# Designing a minibinder against a DOG1 domain-containing protein from Artemisia annua

Target sequence: MKTPMPFCEELTVVAGSPFVRDMMIVKFQREVDVLLLDEGELRKKAKEIRNRVAERDMLLGELEHLAVFDSASQSICELSKLQTQDLTEVASILVNVMKKQTRASELLGVIENLKKLPY

Starting binder, 85 residues: MSKLEGIKLPNISPELQEKINNVAGDIVEIADIDFSGKGFDDEDYEFLKRFVARSNRAYEKRGLDVELEFDDETKKITLVIKEKN

The site is helical, with a hydrophobic strip formed by target Leu87, Val90, Ala91, Leu94, Val95 and Met98, bordered by the charged Arg43, Arg50 and Asp57. The binder covers it with helix 3 and the preceding loop. Both chains have an Arg50, so note which is meant. All structures and outcomes here are computational predictions, and none has been checked by experiment. Each mutant is compared with the template, the best design so far.

1. R50Y comes out far behind in the prediction. In the template, binder Arg50 on helix 3 forms a salt bridge with target Asp57 and rests against target Leu87. With tyrosine, the binder cannot be placed reliably. A bulky, neutral ring probably suits this acidic edge less well than a flexible cation.

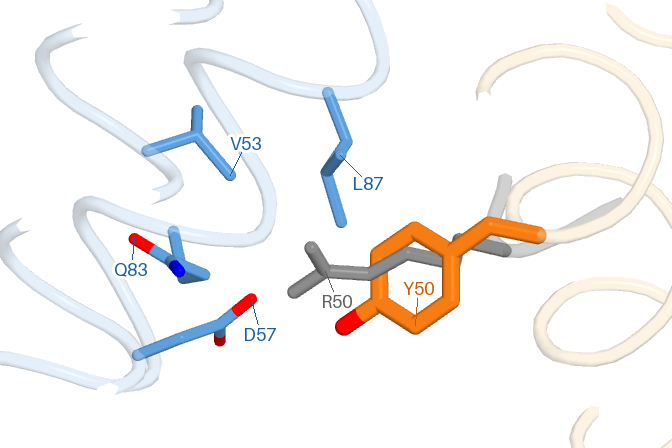
R50Y near target Asp57 and Leu87, with the old side chain gray, the new one orange and target residues blue. Dashes in these pictures mark polar contacts in a single prediction; only those that persist from model to model count as bonds in the text.

2. E29D+F40L+F51A is inferior by the score. Binder Phe51 spans target Leu87, Thr88 and Ala91, whereas alanine reaches only Leu87. In the binder loop, Leu40 keeps target Leu94 and Met98 but loses Arg43 and Val97, and Asp29 makes no lasting contact. The binder shifts, perhaps because removing the Phe51 ring leaves a gap, although the three effects cannot be separated.

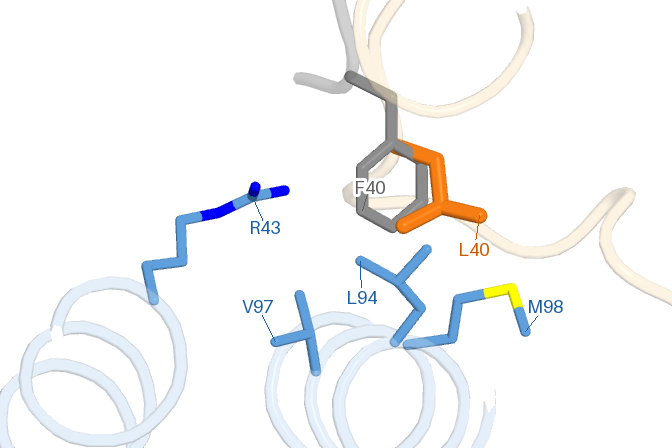
F40L beside target Arg43, Leu94, Val97 and Met98.

3. With K38Y+L48K+F51Q, predicted affinity decreases sharply, and no dependable binding mode emerges. The template's Lys38 hydrogen-bonds through the backbone to target Arg43 and Gln101, while its Leu48 and Phe51 cover the strip around target Ala91. Putting a charge and an amide there is a likely cost, since both must shed water to meet nonpolar atoms.

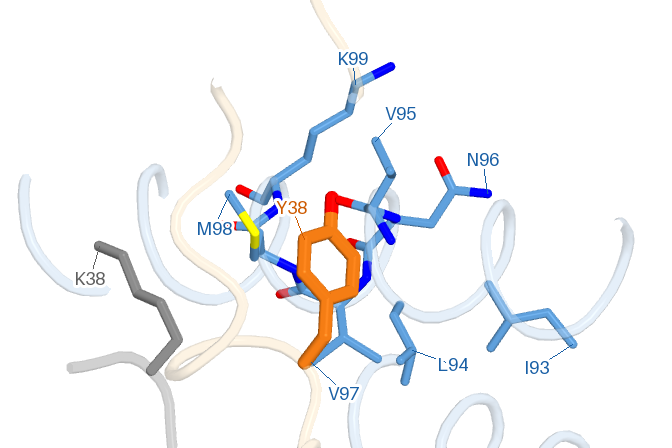
K38Y, overlaid on the template's pose, near target Leu94, Val97 and Met98.

4. I30V+D44Y+L48N falls far behind in the prediction, leaving the binder's position uncertain. In the template, Asp44 pairs with target Arg50, Leu48 lies on target Ala91 and Leu94, and Ile30 also meets that alanine. The mutant removes a complementary charge and hydrophobic surface together, and either loss could matter.

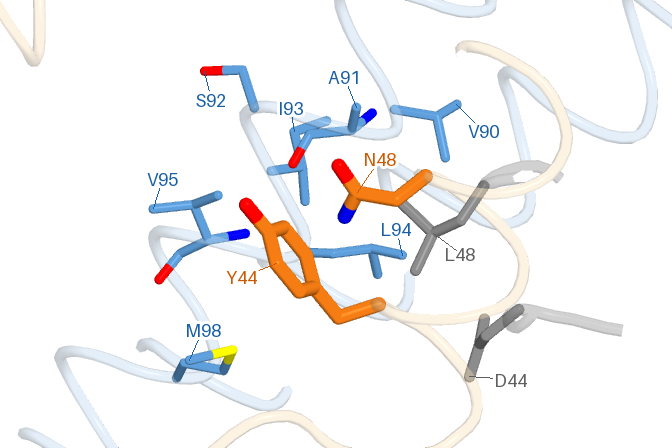
D44Y and L48N, overlaid on the template's pose, near target Ala91 and Leu94.

5. Predicted affinity decreases with F35L+F40L+R50L. The binder's two loop phenylalanines share target Leu94 and Met98 and reach neighbouring valines, but Leu35 keeps only Met98 and Leu40 only Leu94. Binder Leu50 cannot pair with target Asp57, though binder Arg54 takes up that role. Thinner loop packing may contribute to the decline.

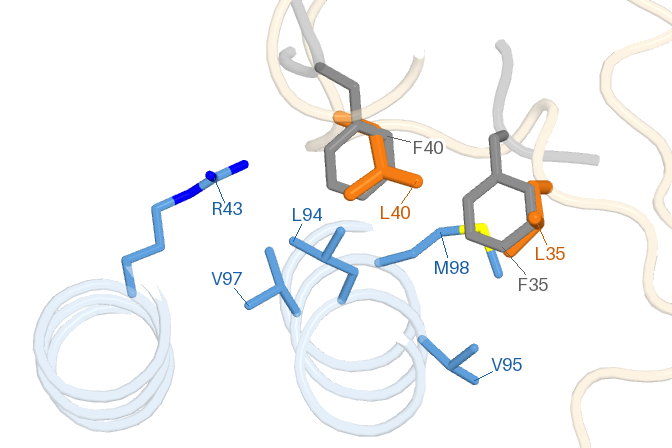
F35L and F40L around target Leu94, Val95 and Met98.

6. I33V+F47T+D72E comes out ahead in the prediction and becomes the template. Binder Phe47 touches target Arg50, Val53, Leu87 and Val90, while threonine keeps only Val90. Binder Val33 retains target Val95 but loses Met98, and binder Glu72 has no stable partner. Meanwhile, binder Asp44 gains a salt bridge to target Arg43. Smaller side chains may let the helix seat better, but no single replacement can take the credit.

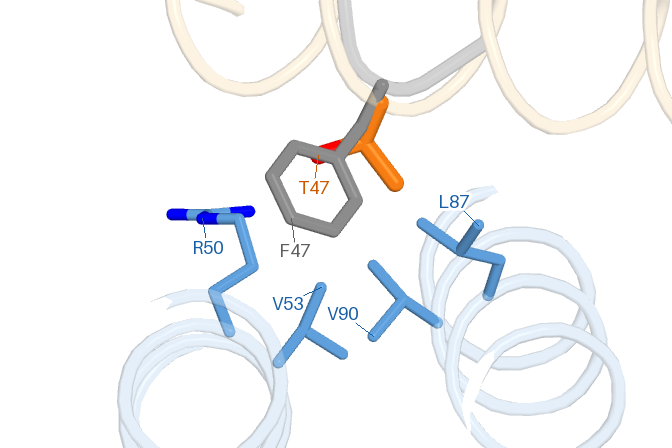
F47T among target Arg50, Val53, Leu87 and Val90.

7. D26G+T47F+R50L is far inferior by the score. The restored binder Phe47 meets target Arg50, Leu87 and Val90, but binder Leu50 loses both target Asp57 and Leu87. Binder Gly26 gives up a faint contact with target Thr88 and may loosen the loop. Broader contact at position 47 does not rescue this combination.

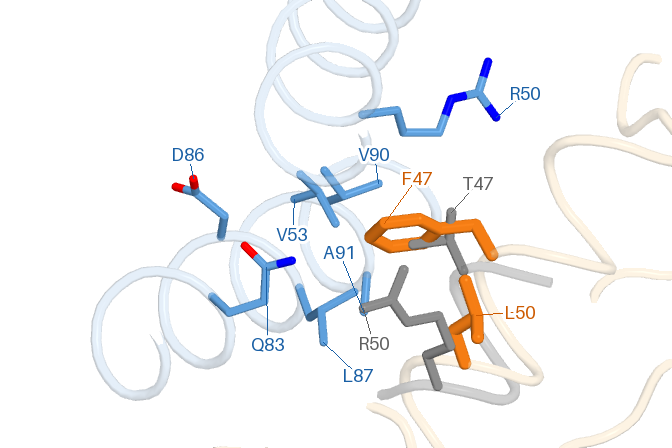
T47F and R50L near target Arg50, Leu87 and Val90.

8. With F40L alone, predicted affinity increases, and the replacement is carried forward. Leucine holds target Leu94 and Met98 while releasing Val97. Binder Ile30, Phe35 and Arg54 gain packing against target Ser92, Met98 and Gln83, respectively, although some polar links disappear. The smaller residue may help its neighbours settle. It also appears in mutants 2 and 5, so a losing combination need not condemn each member.

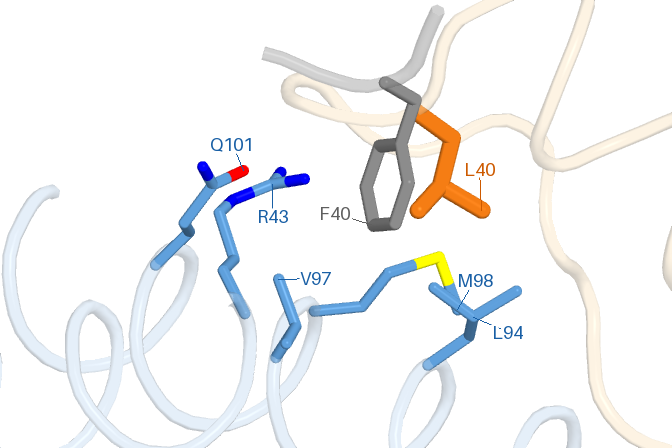
F40L beside target Leu94, Val97 and Met98.

9. E29D+A31L+R62A is superior by the score, and all three replacements enter the template. Binder Asp29 only grazes target Val95, where glutamate also brushes Ser92 and Asn96. Binder positions 31, in the loop, and 62, in helix 3, have no persistent target contact before or after. The contacts do not explain this gain.

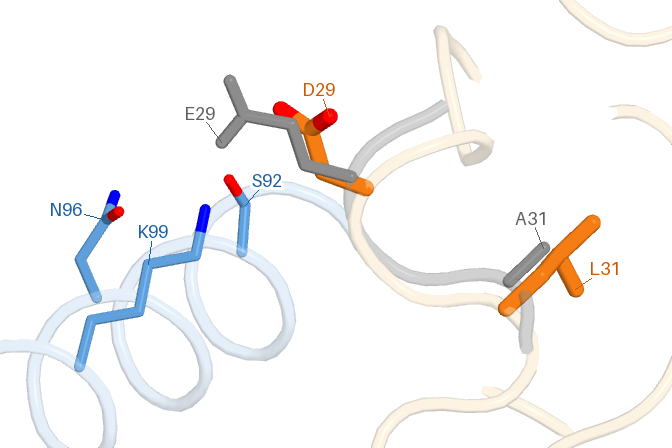
E29D and A31L with target Ser92, Asn96 and Lys99.

10. I30M+K38L+L40F comes out behind in the prediction. Binder Met30 adds target Val95 to its contacts, binder Leu38 makes a backbone hydrogen bond to target Gln101, and binder Phe40 regains target Leu94 and Val97. However, binder Phe35 loses target Met98, and binder Gly39 loses its bond to target Gln101. Together with mutant 8, this suggests that a ring at position 40 displaces its loop neighbours.

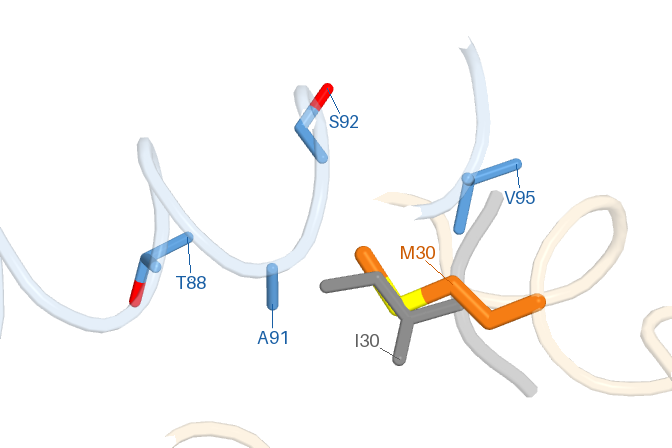
I30M near target Ala91, Ser92 and Val95.

11. For D44F+T47R+R54N, predicted affinity decreases steeply, and the model finds no convincing arrangement. The template's Asp44 bridges target Arg43 and Arg50, its Thr47 hydrogen-bonds to that same Arg50, and its Arg54 lies against target Gln83 and Leu87. Removing the acid and adding a cation beside the target arginines plausibly turns attraction into repulsion.

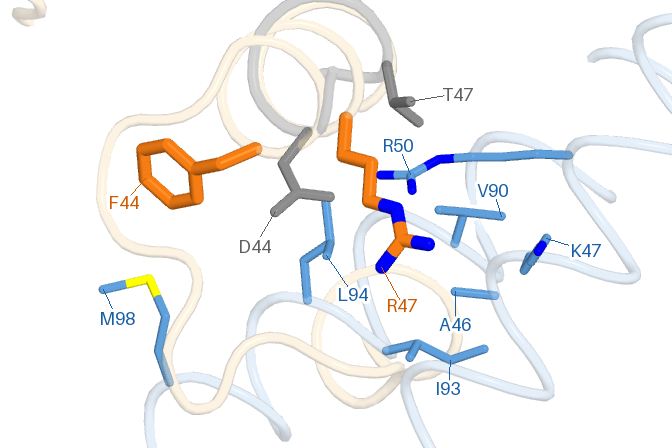
D44F and T47R, overlaid on the template's pose, near target Arg50, Val90 and Leu94.

12. By the score, D34Q+K38R+L40I is greatly inferior. Binder Gln34 and Ile40 both touch target Met98, while binder Arg38 loses lysine's light contacts. The binder shifts: its Lys19 and Val23 engage the target, but its Ile30 leaves target Ala91, and its Val33 and Phe35 leave target Val95. Even fairly conservative replacements, taken together, appear able to unseat this loop.

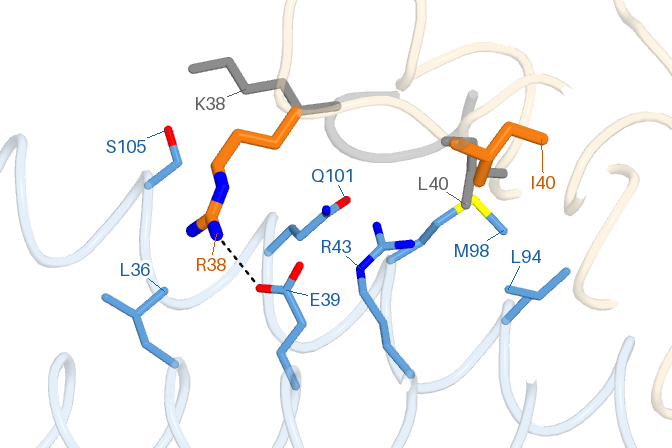
K38R and L40I near target Arg43, Met98 and Gln101.

13. V33M+R50V+A58Q comes out about level in the prediction and is not retained. Binder Val50 keeps target Leu87 but loses Asp57, which pairs with binder Arg54 instead. Binder Met33 adds target Met98, and binder Gln58 reaches target Ser80 and Thr84. These gains may offset the loss, so arginine at binder position 50 seems replaceable in some settings.

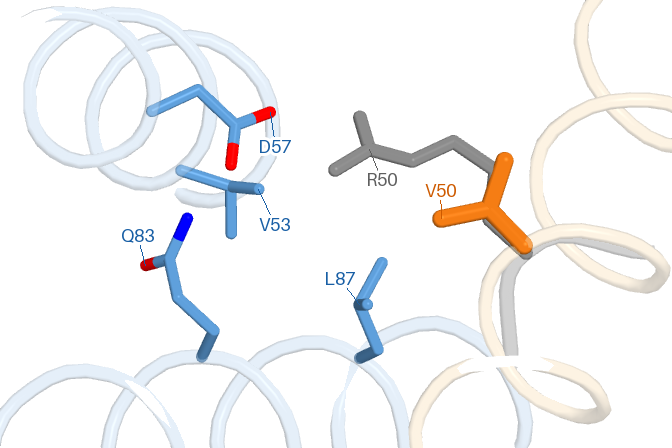
R50V near target Val53, Asp57 and Leu87.

14. R54N leaves predicted affinity essentially unchanged, and the template stands. Asparagine keeps target Leu87 while losing Gln83, suggesting that arginine's extra reach adds little here. This points toward D44F, T47R or their combination with R54N as the source of the decline in mutant 11.

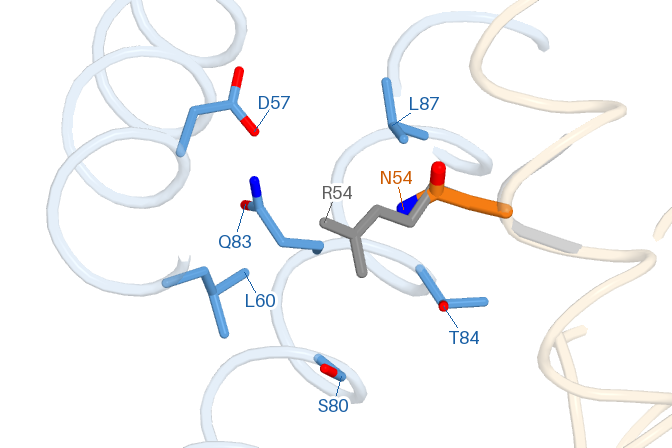
R54N near target Gln83, Thr84 and Leu87.

15. E5K is roughly equivalent by the score and is not kept. Neither side chain on binder helix 1 has a lasting target contact, which may explain why reversing the charge matters little. Binder Gly39 loses its backbone bond to target Gln101 without evident cost.

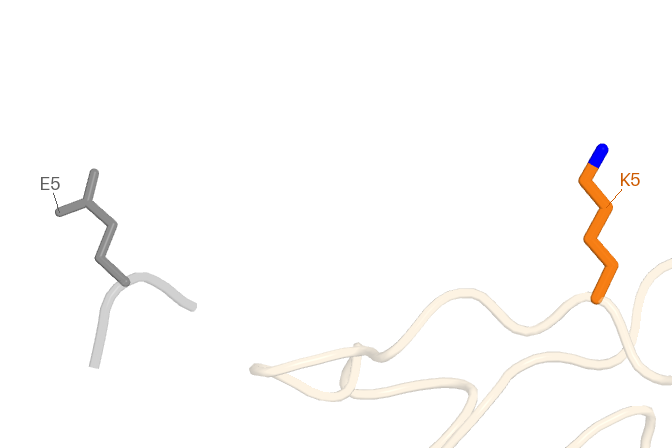
E5K, with the old binder overlaid on the new pose and no target residue near enough to draw.

16. A58S roughly ties with the template in the prediction and is not adopted. Where alanine has no regular contact, binder Ser58 hydrogen-bonds to target Thr84. A bond at the rim may simply replace one to water, yielding little net benefit.

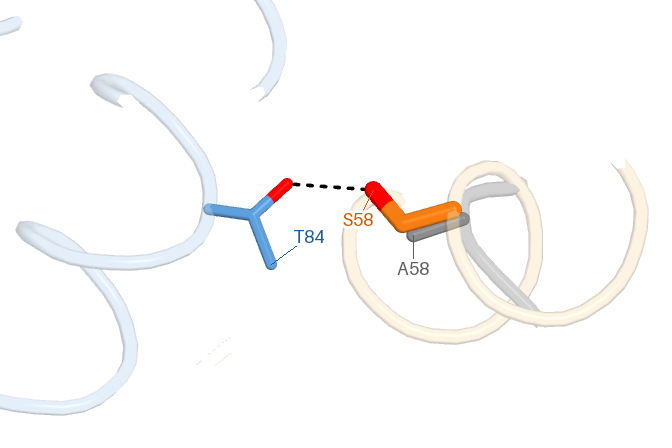
A58S beside target Thr84.

The best design overall is mutant 9, which carries E29D+A31L+I33V+F40L+F47T+R62A+D72E relative to the start. It comes out far ahead of the starting binder in the prediction, with a confidently modelled interface.

Final sequence: MSKLEGIKLPNISPELQEKINNVAGDIVDILDVDFSGKGLDDEDYETLKRFVARSNRAYEKAGLDVELEFDEETKKITLVIKEKN

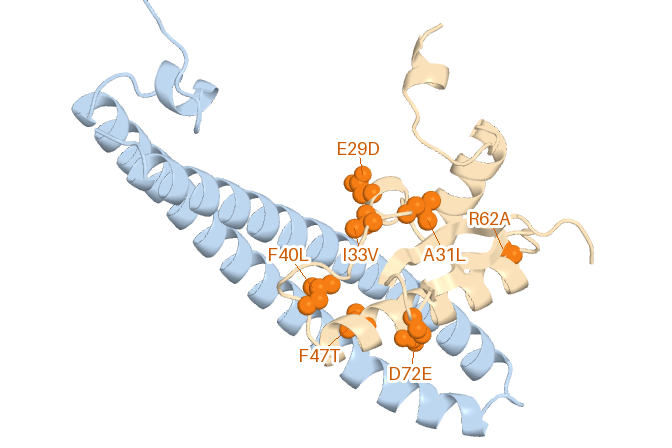
The final complex, with the target pale blue, the binder pale orange and side chains that differ from the start as orange spheres.

The predictions favor a hydrophobic centre with complementary charges at its edges. On binder helix 3, Leu48 and Phe51 cover the strip from target Leu87 to Leu94, Asp44 pairs with target Arg43 and Arg50, and Arg50 pairs with target Asp57. A small, polar threonine suits binder position 47, although that evidence comes from combined replacements. In the loop, the binder's nonpolar Ile30, Val33, Phe35 and Leu40 cover target Ala91, Val95 and Met98, with leucine preferred to phenylalanine at 40 in the one isolated comparison. Binder positions 5, 54 and 58 tolerate the single replacements tried.

The predictions disfavor tyrosine at binder position 50, along with combinations that put polar residues at 48 or 51, shrink Phe35 or Phe51, remove the acid at 44, or pull the loop off target Val95. They appear to reward side chains that let helix and loop sit together on the strip more than they reward added contacts.